# Reshaping a minibinder for an SRPBCC family protein

The target, an SRPBCC family protein from Actinomycetota: MSKLQREIEIEASPDRVYDVLADPSCLGDWVTIQEELEEAPEGDLEPGARLRQRMKVAGRRFHLSWTVIEAKRPERIVWEGRGPMGSKAKATYQLSADGGGTRFSYCNEYGLPGGPAGRLASRAILAASGREADRTLKRLKRLVEARSG

The starting design, a 92-residue minibinder: NNLTDEESRRLLREAIEETEDILAEFREQAAQVKTADELEEVADDAVSRLEDVLREFGAQVDNDDLYDQAQQRVTNAIFSIAREFREWVENQ

Co-folded model of the target and the binder:
């Protein structure tokens, strides 16, 4: 599994950050690569809840289906995902209080089957992900801080 | 970070040309290999060079649209290498 990890500071409480992260209707406001939210859980985010998206990355469109594996307000959300051609993903959102704000750890893991060819293709996904993750996190920070100010 | 638009576009053209050159070199080398292990070594080298192209471009140019263009080209080249690796193995 290839891994992309970032950490940012958000000037809002962990509960307020968690509210945005756990609200699927907000995803289009901060996840830069999401073109459409196709299916989303209703109500509180609980383990087993399902979400489906159409994404666009580096000129390519694909669908991801996610299941919540862990949701511990306001500290942690873990998603397990499936994509095209047997791909697997895991997204971990980790929050901790830091002064009057939140330290947010954003970790995505990606795996493609197919041995050496899969490993090479995973490097393409990593190459496509870094700047988009930075943009996504900037949008998240702005979105949460605007709602809190 | 303080590059003119013209300088930034020049750097984009250079990154795209380098990406195309690396991919072409991969294809020439791939035609000469005899084993999957040899092909994997050639592919790993080409992908590493492509990763460097994008990293170096991003370090020089702070423009999201131009970065997206370079990223798309580099990413597509890496996917092409992966696909061609799989096809080579399947035809043995």
């Amino acid at each position: 599994m290839s891994k992309l990890q970032r950490e940012i500071e958000i000037e809002a409480s962990p509960d307020r950050v968690y509210d945005v992260l756990a609200d699927p209707s907000c995803l289009g406001d901060w996840v830069t690569i999401q073109e459409e939210l196709e299916e989303a859980p209703e109500g509180d985010l609980e383990p087993g809840a399902r979400l489906r998206q159409r994404m666009k990355v580096a000129g390519r469109r694909f669908h991801l289906s996610w299941t919540v594996i862990e949701a511990k307000r306001p500290e942690r959300i873990v998603w397990e995902g499936r994509g095209p051609m047997g791909s697997k993903a895991k997204a971990t959102y980790q929050l901790s209080a830091d002064g009057g704000g939140t330290r947010f750890s954003y970790c995505n893991e990606y795996g493609l089957p197919g041995g050496p060819a899969g490993r090479l293709a995973s490097r393409a996904i990593l190459a496509a992900s870094g700047r988009e993750a930075d943009r996504t996190l900037k949008r998240l920070k702005r979105l949460v801080e605007a709602r809190s100010g | 970070n303080n590059l003119t638009d013209e300088e930034s576009r020049r750097l984009l053209r250079e990154a795209i040309e380098e990406t195309e050159d690396i991919l072409a070199e991969f294809r020439e080398q791939a035609a000469q290999v005899k084993t999957a292990d040899e092909l994997e070594e050639v592919a790993d080298d080409a992908v590493s060079r492509l990763e460097d192209v994008l990293r170096e471009f991003g370090a020089q140019v702070d423009n999201d649209d131009l970065y997206d263009q370079a990223q798309q080209r580099v990413t597509n080249a890496i996917f092409s290498i992966a696909r061609e690796f799989r096809e080579w193995v399947e035809n043995q």

The binder's second and third helices lie against a helical stretch of the target. There, target residues P116, A117, L120, A121, A124, A127 and A128 form a nonpolar surface, bordered by the positively charged R119, R123, R131 and R135. All structures and binding outcomes here are computed predictions, not measurements.

## 1. What does Q60L do?

Predicted binding stays about the same. Neither glutamine nor leucine at this second-helix position keeps in contact with the target. Binder D62 gains a salt bridge to target R131 without evident benefit, and the starting design remains the baseline.

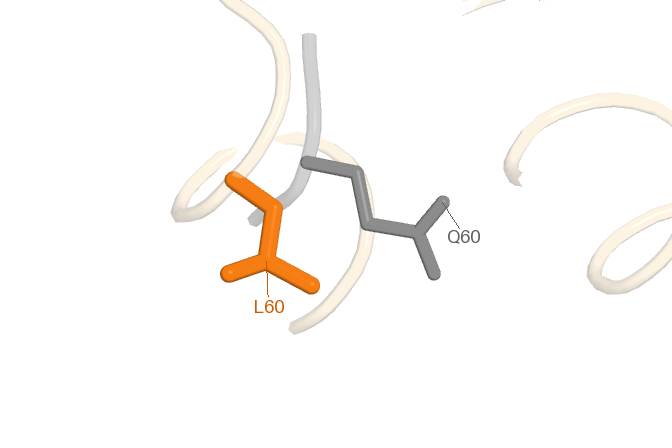
Q60L has no target residue near enough to draw; close-ups show old side chains in gray, new ones in orange and target residues in blue. Each close-up shows one of several predicted models, with close polar atoms joined by dashes; the description keeps to bonds found in a majority of the models.

## 2. How does D44T fare?

It ranks level with the baseline and is not kept. Aspartate forms a salt bridge with target R123, whereas threonine only grazes L120 and R123, which suggests that this bridge is dispensable.

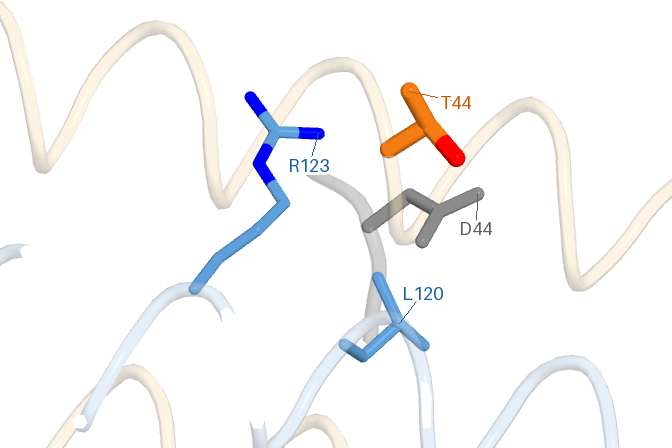
D44T beside target L120 and R123.

## 3. What comes of Q72R, N76D and F79L?

Predicted binding is stronger, and this variant becomes the baseline. Binder positions 72 and 76 previously had no lasting contact. Now R72 brushes target A58 and G59, and D76 forms a salt bridge with target R60. Leucine 79 covers target A121 and A124 as phenylalanine did. The new charge pair is a plausible cause, though the changes are not tested separately.

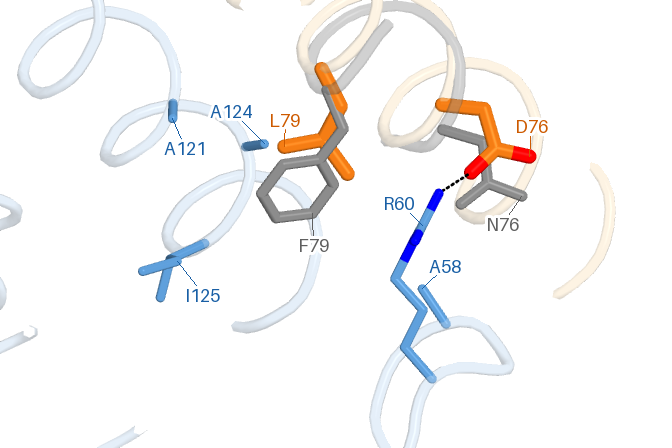
F79L and N76D with target A58, R60, A121, A124 and I125.

## 4. What about E51S, R72Q and F85L?

The variant ranks worse and is dropped. Serine 51 gives up the salt bridge to target R123, and glutamine 72 only skims target A58. Leucine 85 keeps target P116 and A117 but loses L120, as does binder A43. Both the missing bridge and the thinner nonpolar cover may contribute.

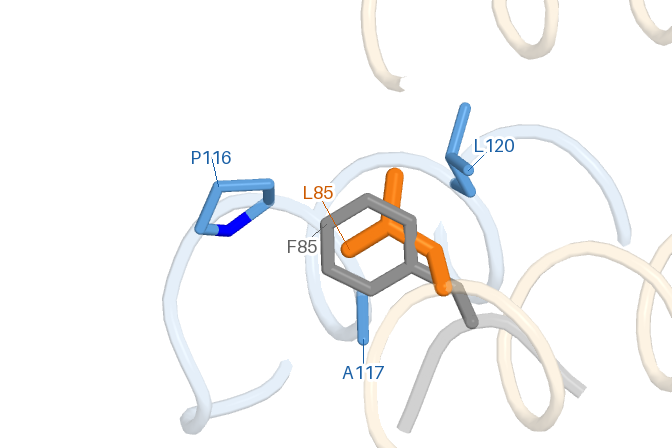
F85L against target P116, A117 and L120.

## 5. What follows from E51N, D62G and I78V?

Predicted affinity decreases sharply, so the baseline stands. Asparagine 51 rests on target A127 instead of pairing with R123. Glycine 62 adds a backbone hydrogen bond to target R131, and valine 78 still meets target A124. However, binder T75 and L79 lose that alanine, and binder A82 loses target L120. The cost may lie in charge pairing, packing or both.

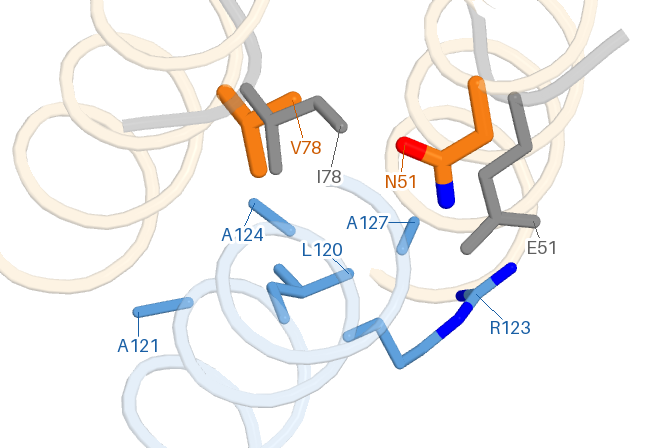
I78V and E51N with target L120, A121, R123, A124 and A127.

## 6. How do D44E, V47I and L79F compare?

The predicted effect is neutral, and none is kept. Glutamate 44 loses the bridge to target R123, isoleucine 47 adds target L120 to its R123 contact, and phenylalanine 79 reaches target R60 as well as A121 and A124. These shifts may cancel, or each may matter little.

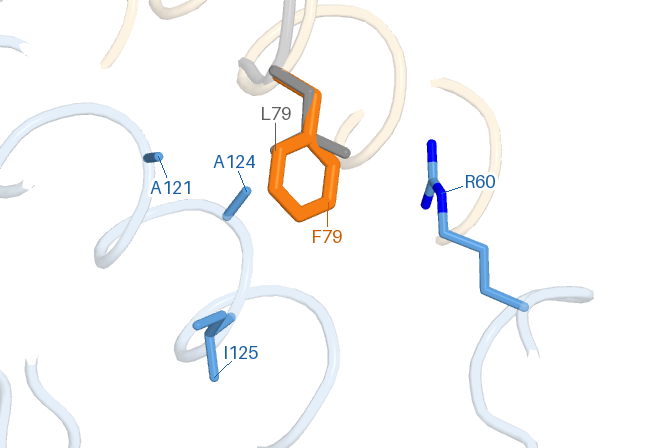
L79F near target R60, A121, A124 and I125.

## 7. What happens with Q71A?

The variant is predicted to bind more tightly and becomes the baseline. Glutamine lay against target A128 and hydrogen-bonded to its backbone; alanine sits against A58 in a target loop. Binder R72 now leans on target R60 despite their like charges, and the backbone of binder V61 bonds to target R131. The small side chain probably lets the surfaces settle together in a way that outweighs the lost bond.

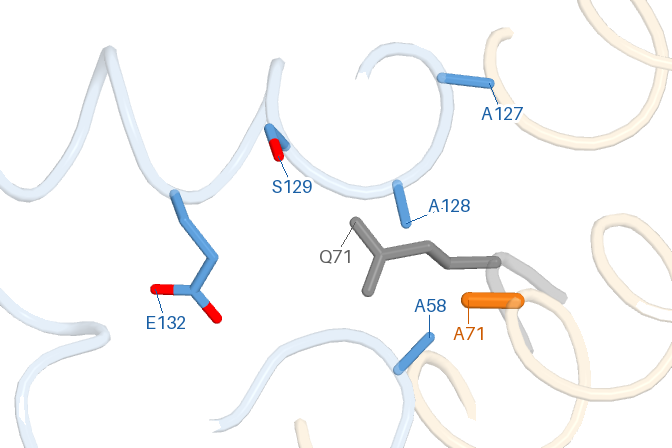
Q71A among target A58, A127, A128, S129 and E132.

## 8. Where do L54V, D68F and R72T lead?

Predicted binding is much weaker, and the variant is discarded. Position 54 touches the target only lightly either way. Phenylalanine 68 trades a like-charge approach to target E132 for contact with A58 and G59, while threonine 72 loses target R60. Binder T75's hydrogen bond to target R60 and binder D62's bridge to target R131 also vanish. A bulky ring may disturb the fit at the target loop, but no change is isolated.

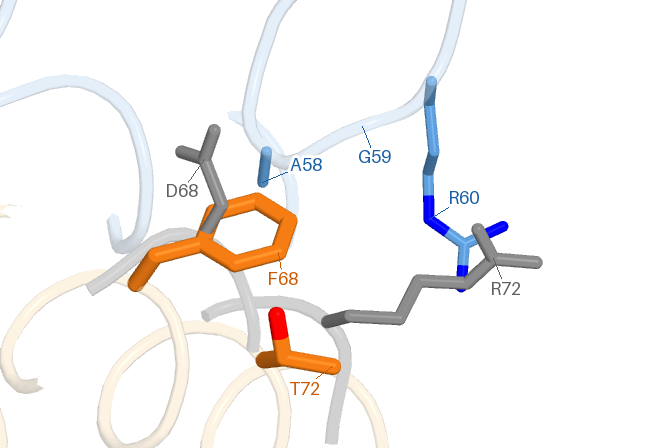
R72T and D68F beside target A58, G59 and R60.

## 9. What is the effect of E40D and F85K?

The predicted effect is negative, so neither is carried forward. The shorter aspartate 40 loses the salt bridge to target R119 and hardly reaches P116. Phenylalanine 85 covered target P116, A117 and L120, a nonpolar patch that charged lysine only grazes. Either change could loosen this end of the interface.

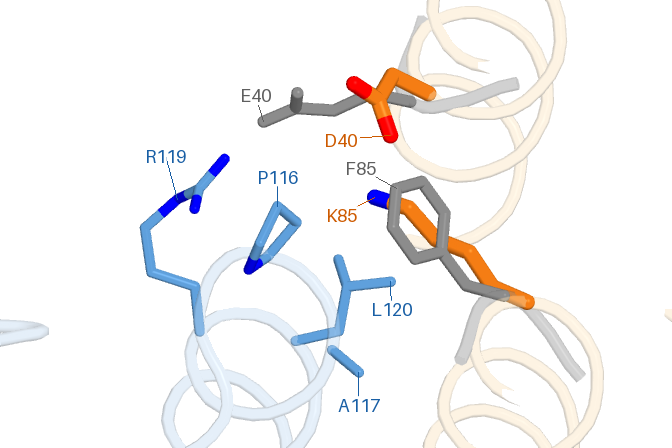
F85K and E40D with target P116, A117, R119 and L120.

## 10. How does S48L turn out?

Predicted affinity is essentially unchanged, and serine stays. Its hydrogen bond to target R123 gives way to a glancing leucine contact, while binder D44 picks up a bridge to target R119. The hydrogen bond appears replaceable.

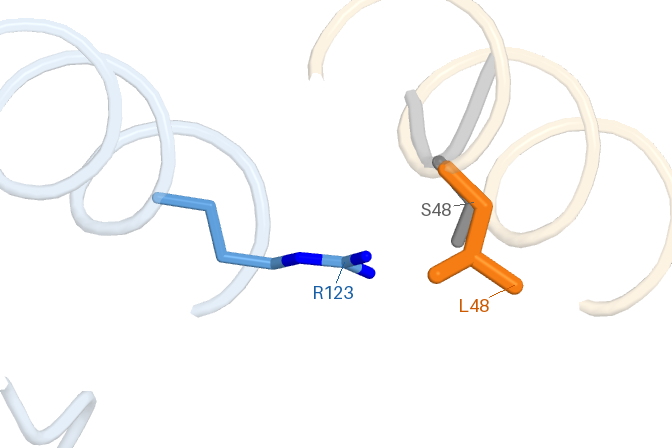
S48L next to target R123.

## 11. What do V47P and E51Y bring?

The variant ranks far worse and is rejected. In the baseline, V47 lies against target R123 and E51 pairs with its charge. The variant has no reliable predicted placement, so its contacts cannot be read. Proline tends to break helices and tyrosine removes the charge; either could be responsible.

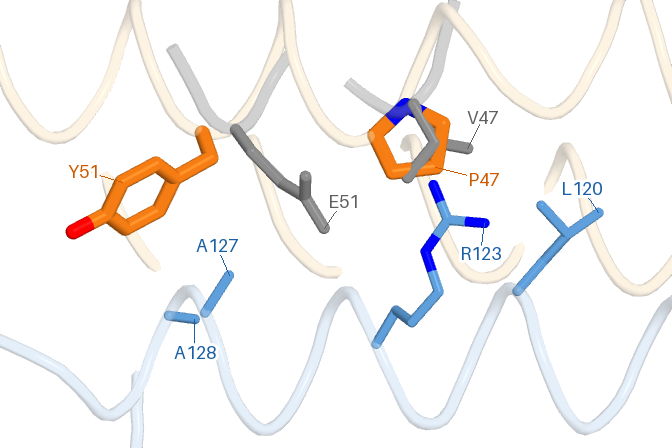
E51Y and V47P with target L120, R123, A127 and A128.

## 12. What about D44Y?

Predicted binding holds steady, and the baseline is retained. Tyrosine exchanges the bridge to target R123 for a hydrogen bond to R119 and contact with L120. As with threonine and glutamate, binder position 44 looks tolerant.

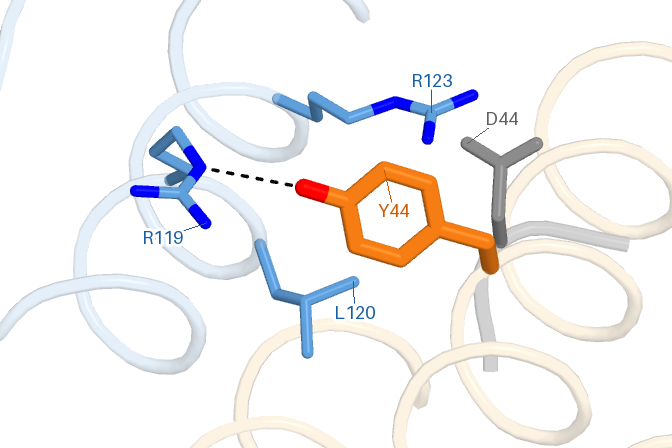
D44Y beside target R119, L120 and R123.

## 13. What does L79Q do?

It ranks about the same, so leucine remains. Leucine covers target A121 and A124, whereas glutamine scarcely reaches A124. That packing apparently contributes little by itself.

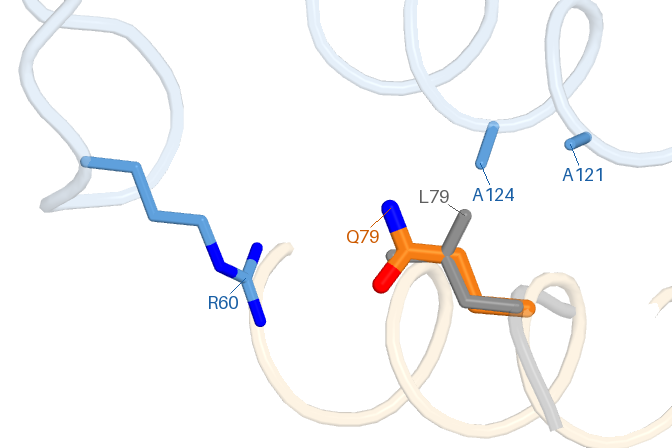
L79Q near target R60, A121 and A124.

## 14. How does A82I fare?

It is predicted to bind far more weakly, and alanine stays. Alanine fits against target L120 and A121. Isoleucine keeps both and adds A117, but binder A43 loses target L120, and binder L79 loses target A121 and A124. The larger side chain seems to wedge the surfaces apart.

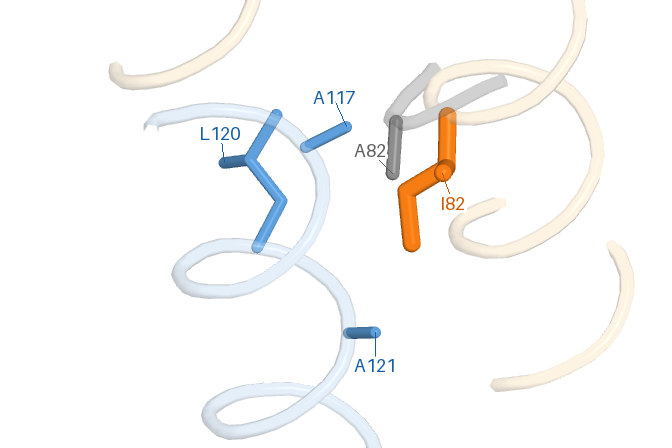
A82I against target A117, L120 and A121.

## 15. What comes of L54I with L79Q?

There is no clear shift in predicted affinity, and neither change is adopted. Isoleucine 54 sits more fully on target A127 than leucine did, while glutamine 79 again gives up close packing on target A121 and A124. Since L79Q alone is neutral, L54I probably does little.

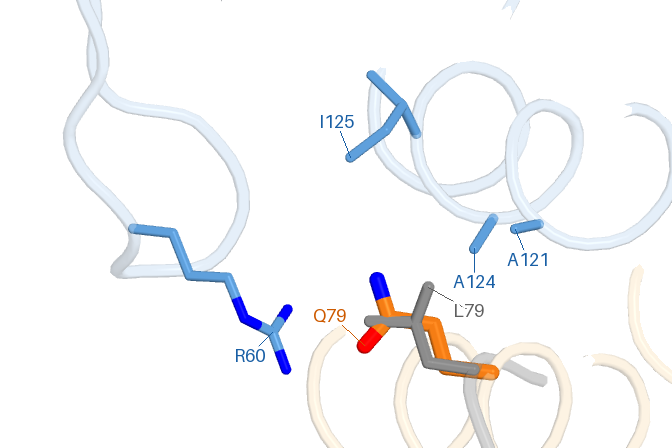
L79Q with target R60, A121, A124 and I125.

## 16. What happens with D64P and Y67D?

The variant ranks alongside the baseline and is set aside. Proline 64 loses the salt bridges to target R131 and R135. Aspartate 67, replacing a tyrosine that lay against target R131, now bridges to both arginines. Moving the charge about a helical turn may compensate for the loss.

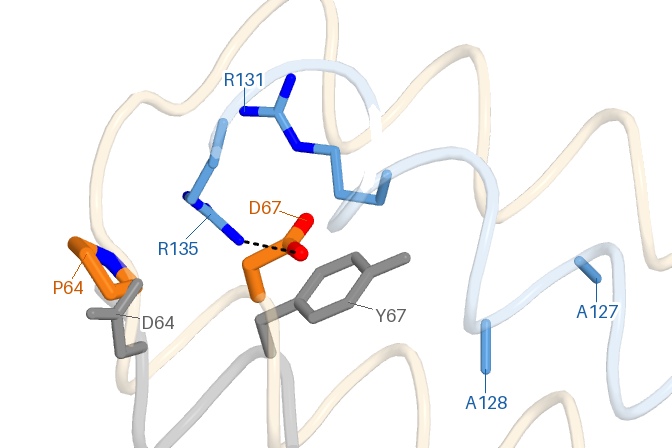
Y67D and D64P near target A127, A128, R131 and R135.

## 17. How do D64Q and D68Q compare?

Predicted affinity increases, and both join the baseline. Glutamine 64 replaces salt bridges to target R131 and R135 with hydrogen bonds to R131 and E132, while resting on R135. Aspartate 68 sat near the like-charged target E132; glutamine hydrogen-bonds to it and to the backbone of target A58. Neutral amides both donate and accept hydrogen bonds, which may suit this patch of mixed charge, though each change's share is unknown.

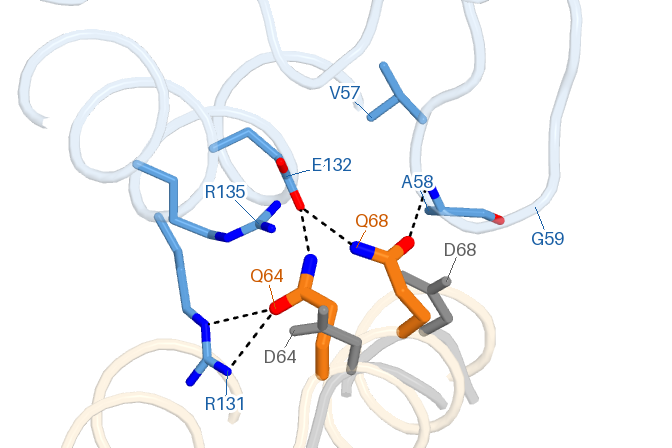
D64Q and D68Q among target V57, A58, G59, R131, E132 and R135.

## 18. What follows from Y67F and A82L?

Predicted binding is much weaker, and the baseline stands. Phenylalanine 67 meets target R131 as tyrosine did. Leucine 82 keeps target A121 but loses L120, while binder T75 and L79 lose target A124 and A121, respectively. The resemblance to A82I points to crowding at position 82, although Y67F cannot be ruled out.

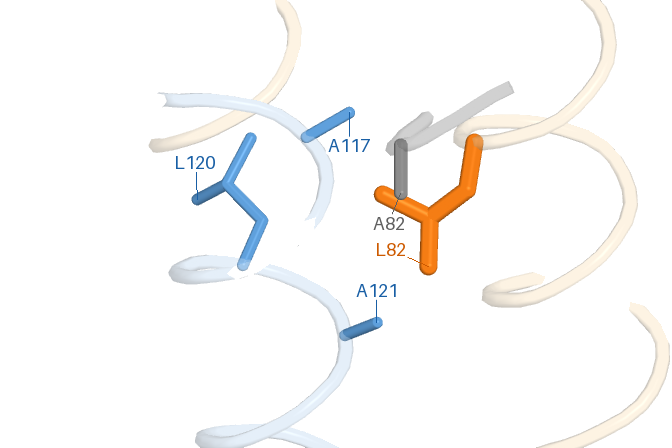
A82L beside target A117, L120 and A121.

## Which design comes out ahead?

Variant 17 ranks best, with far stronger predicted binding than the start. It carries D64Q, D68Q, Q71A, Q72R, N76D and F79L.

Its sequence: NNLTDEESRRLLREAIEETEDILAEFREQAAQVKTADELEEVADDAVSRLEDVLREFGAQVDNQDLYQQAARRVTDAILSIAREFREWVENQ

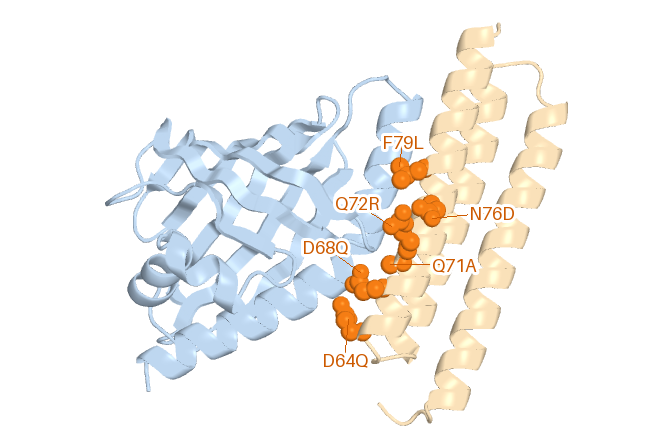
The whole final complex, with the target pale blue, the binder pale orange and side chains that differ from the start as orange spheres.

## What does this target want from a binder?

The predictions favor a close nonpolar fit with small side chains in tight places: alanine at binder position 82, against target L120 and A121, and alanine at 71, against target A58. They also favor keeping binder F85 over target P116, A117 and L120, and binder I78 on target A124, though that evidence comes from combined changes.

Around this core, the favored designs pair binder E40, E51 and D76 with target R119, R123 and R60, respectively. They place binder R72 by the target loop, and glutamines at binder positions 64 and 68, where target E132 lies among arginines. These preferences also rest on grouped changes. Binder positions 44, 48, 60 and 79 tolerate the substitutions tried.

The predictions argue most directly against bulk at binder position 82. They also suggest avoiding proline at 47, a large ring at 68, lysine at 85 and loss of the acid at 51.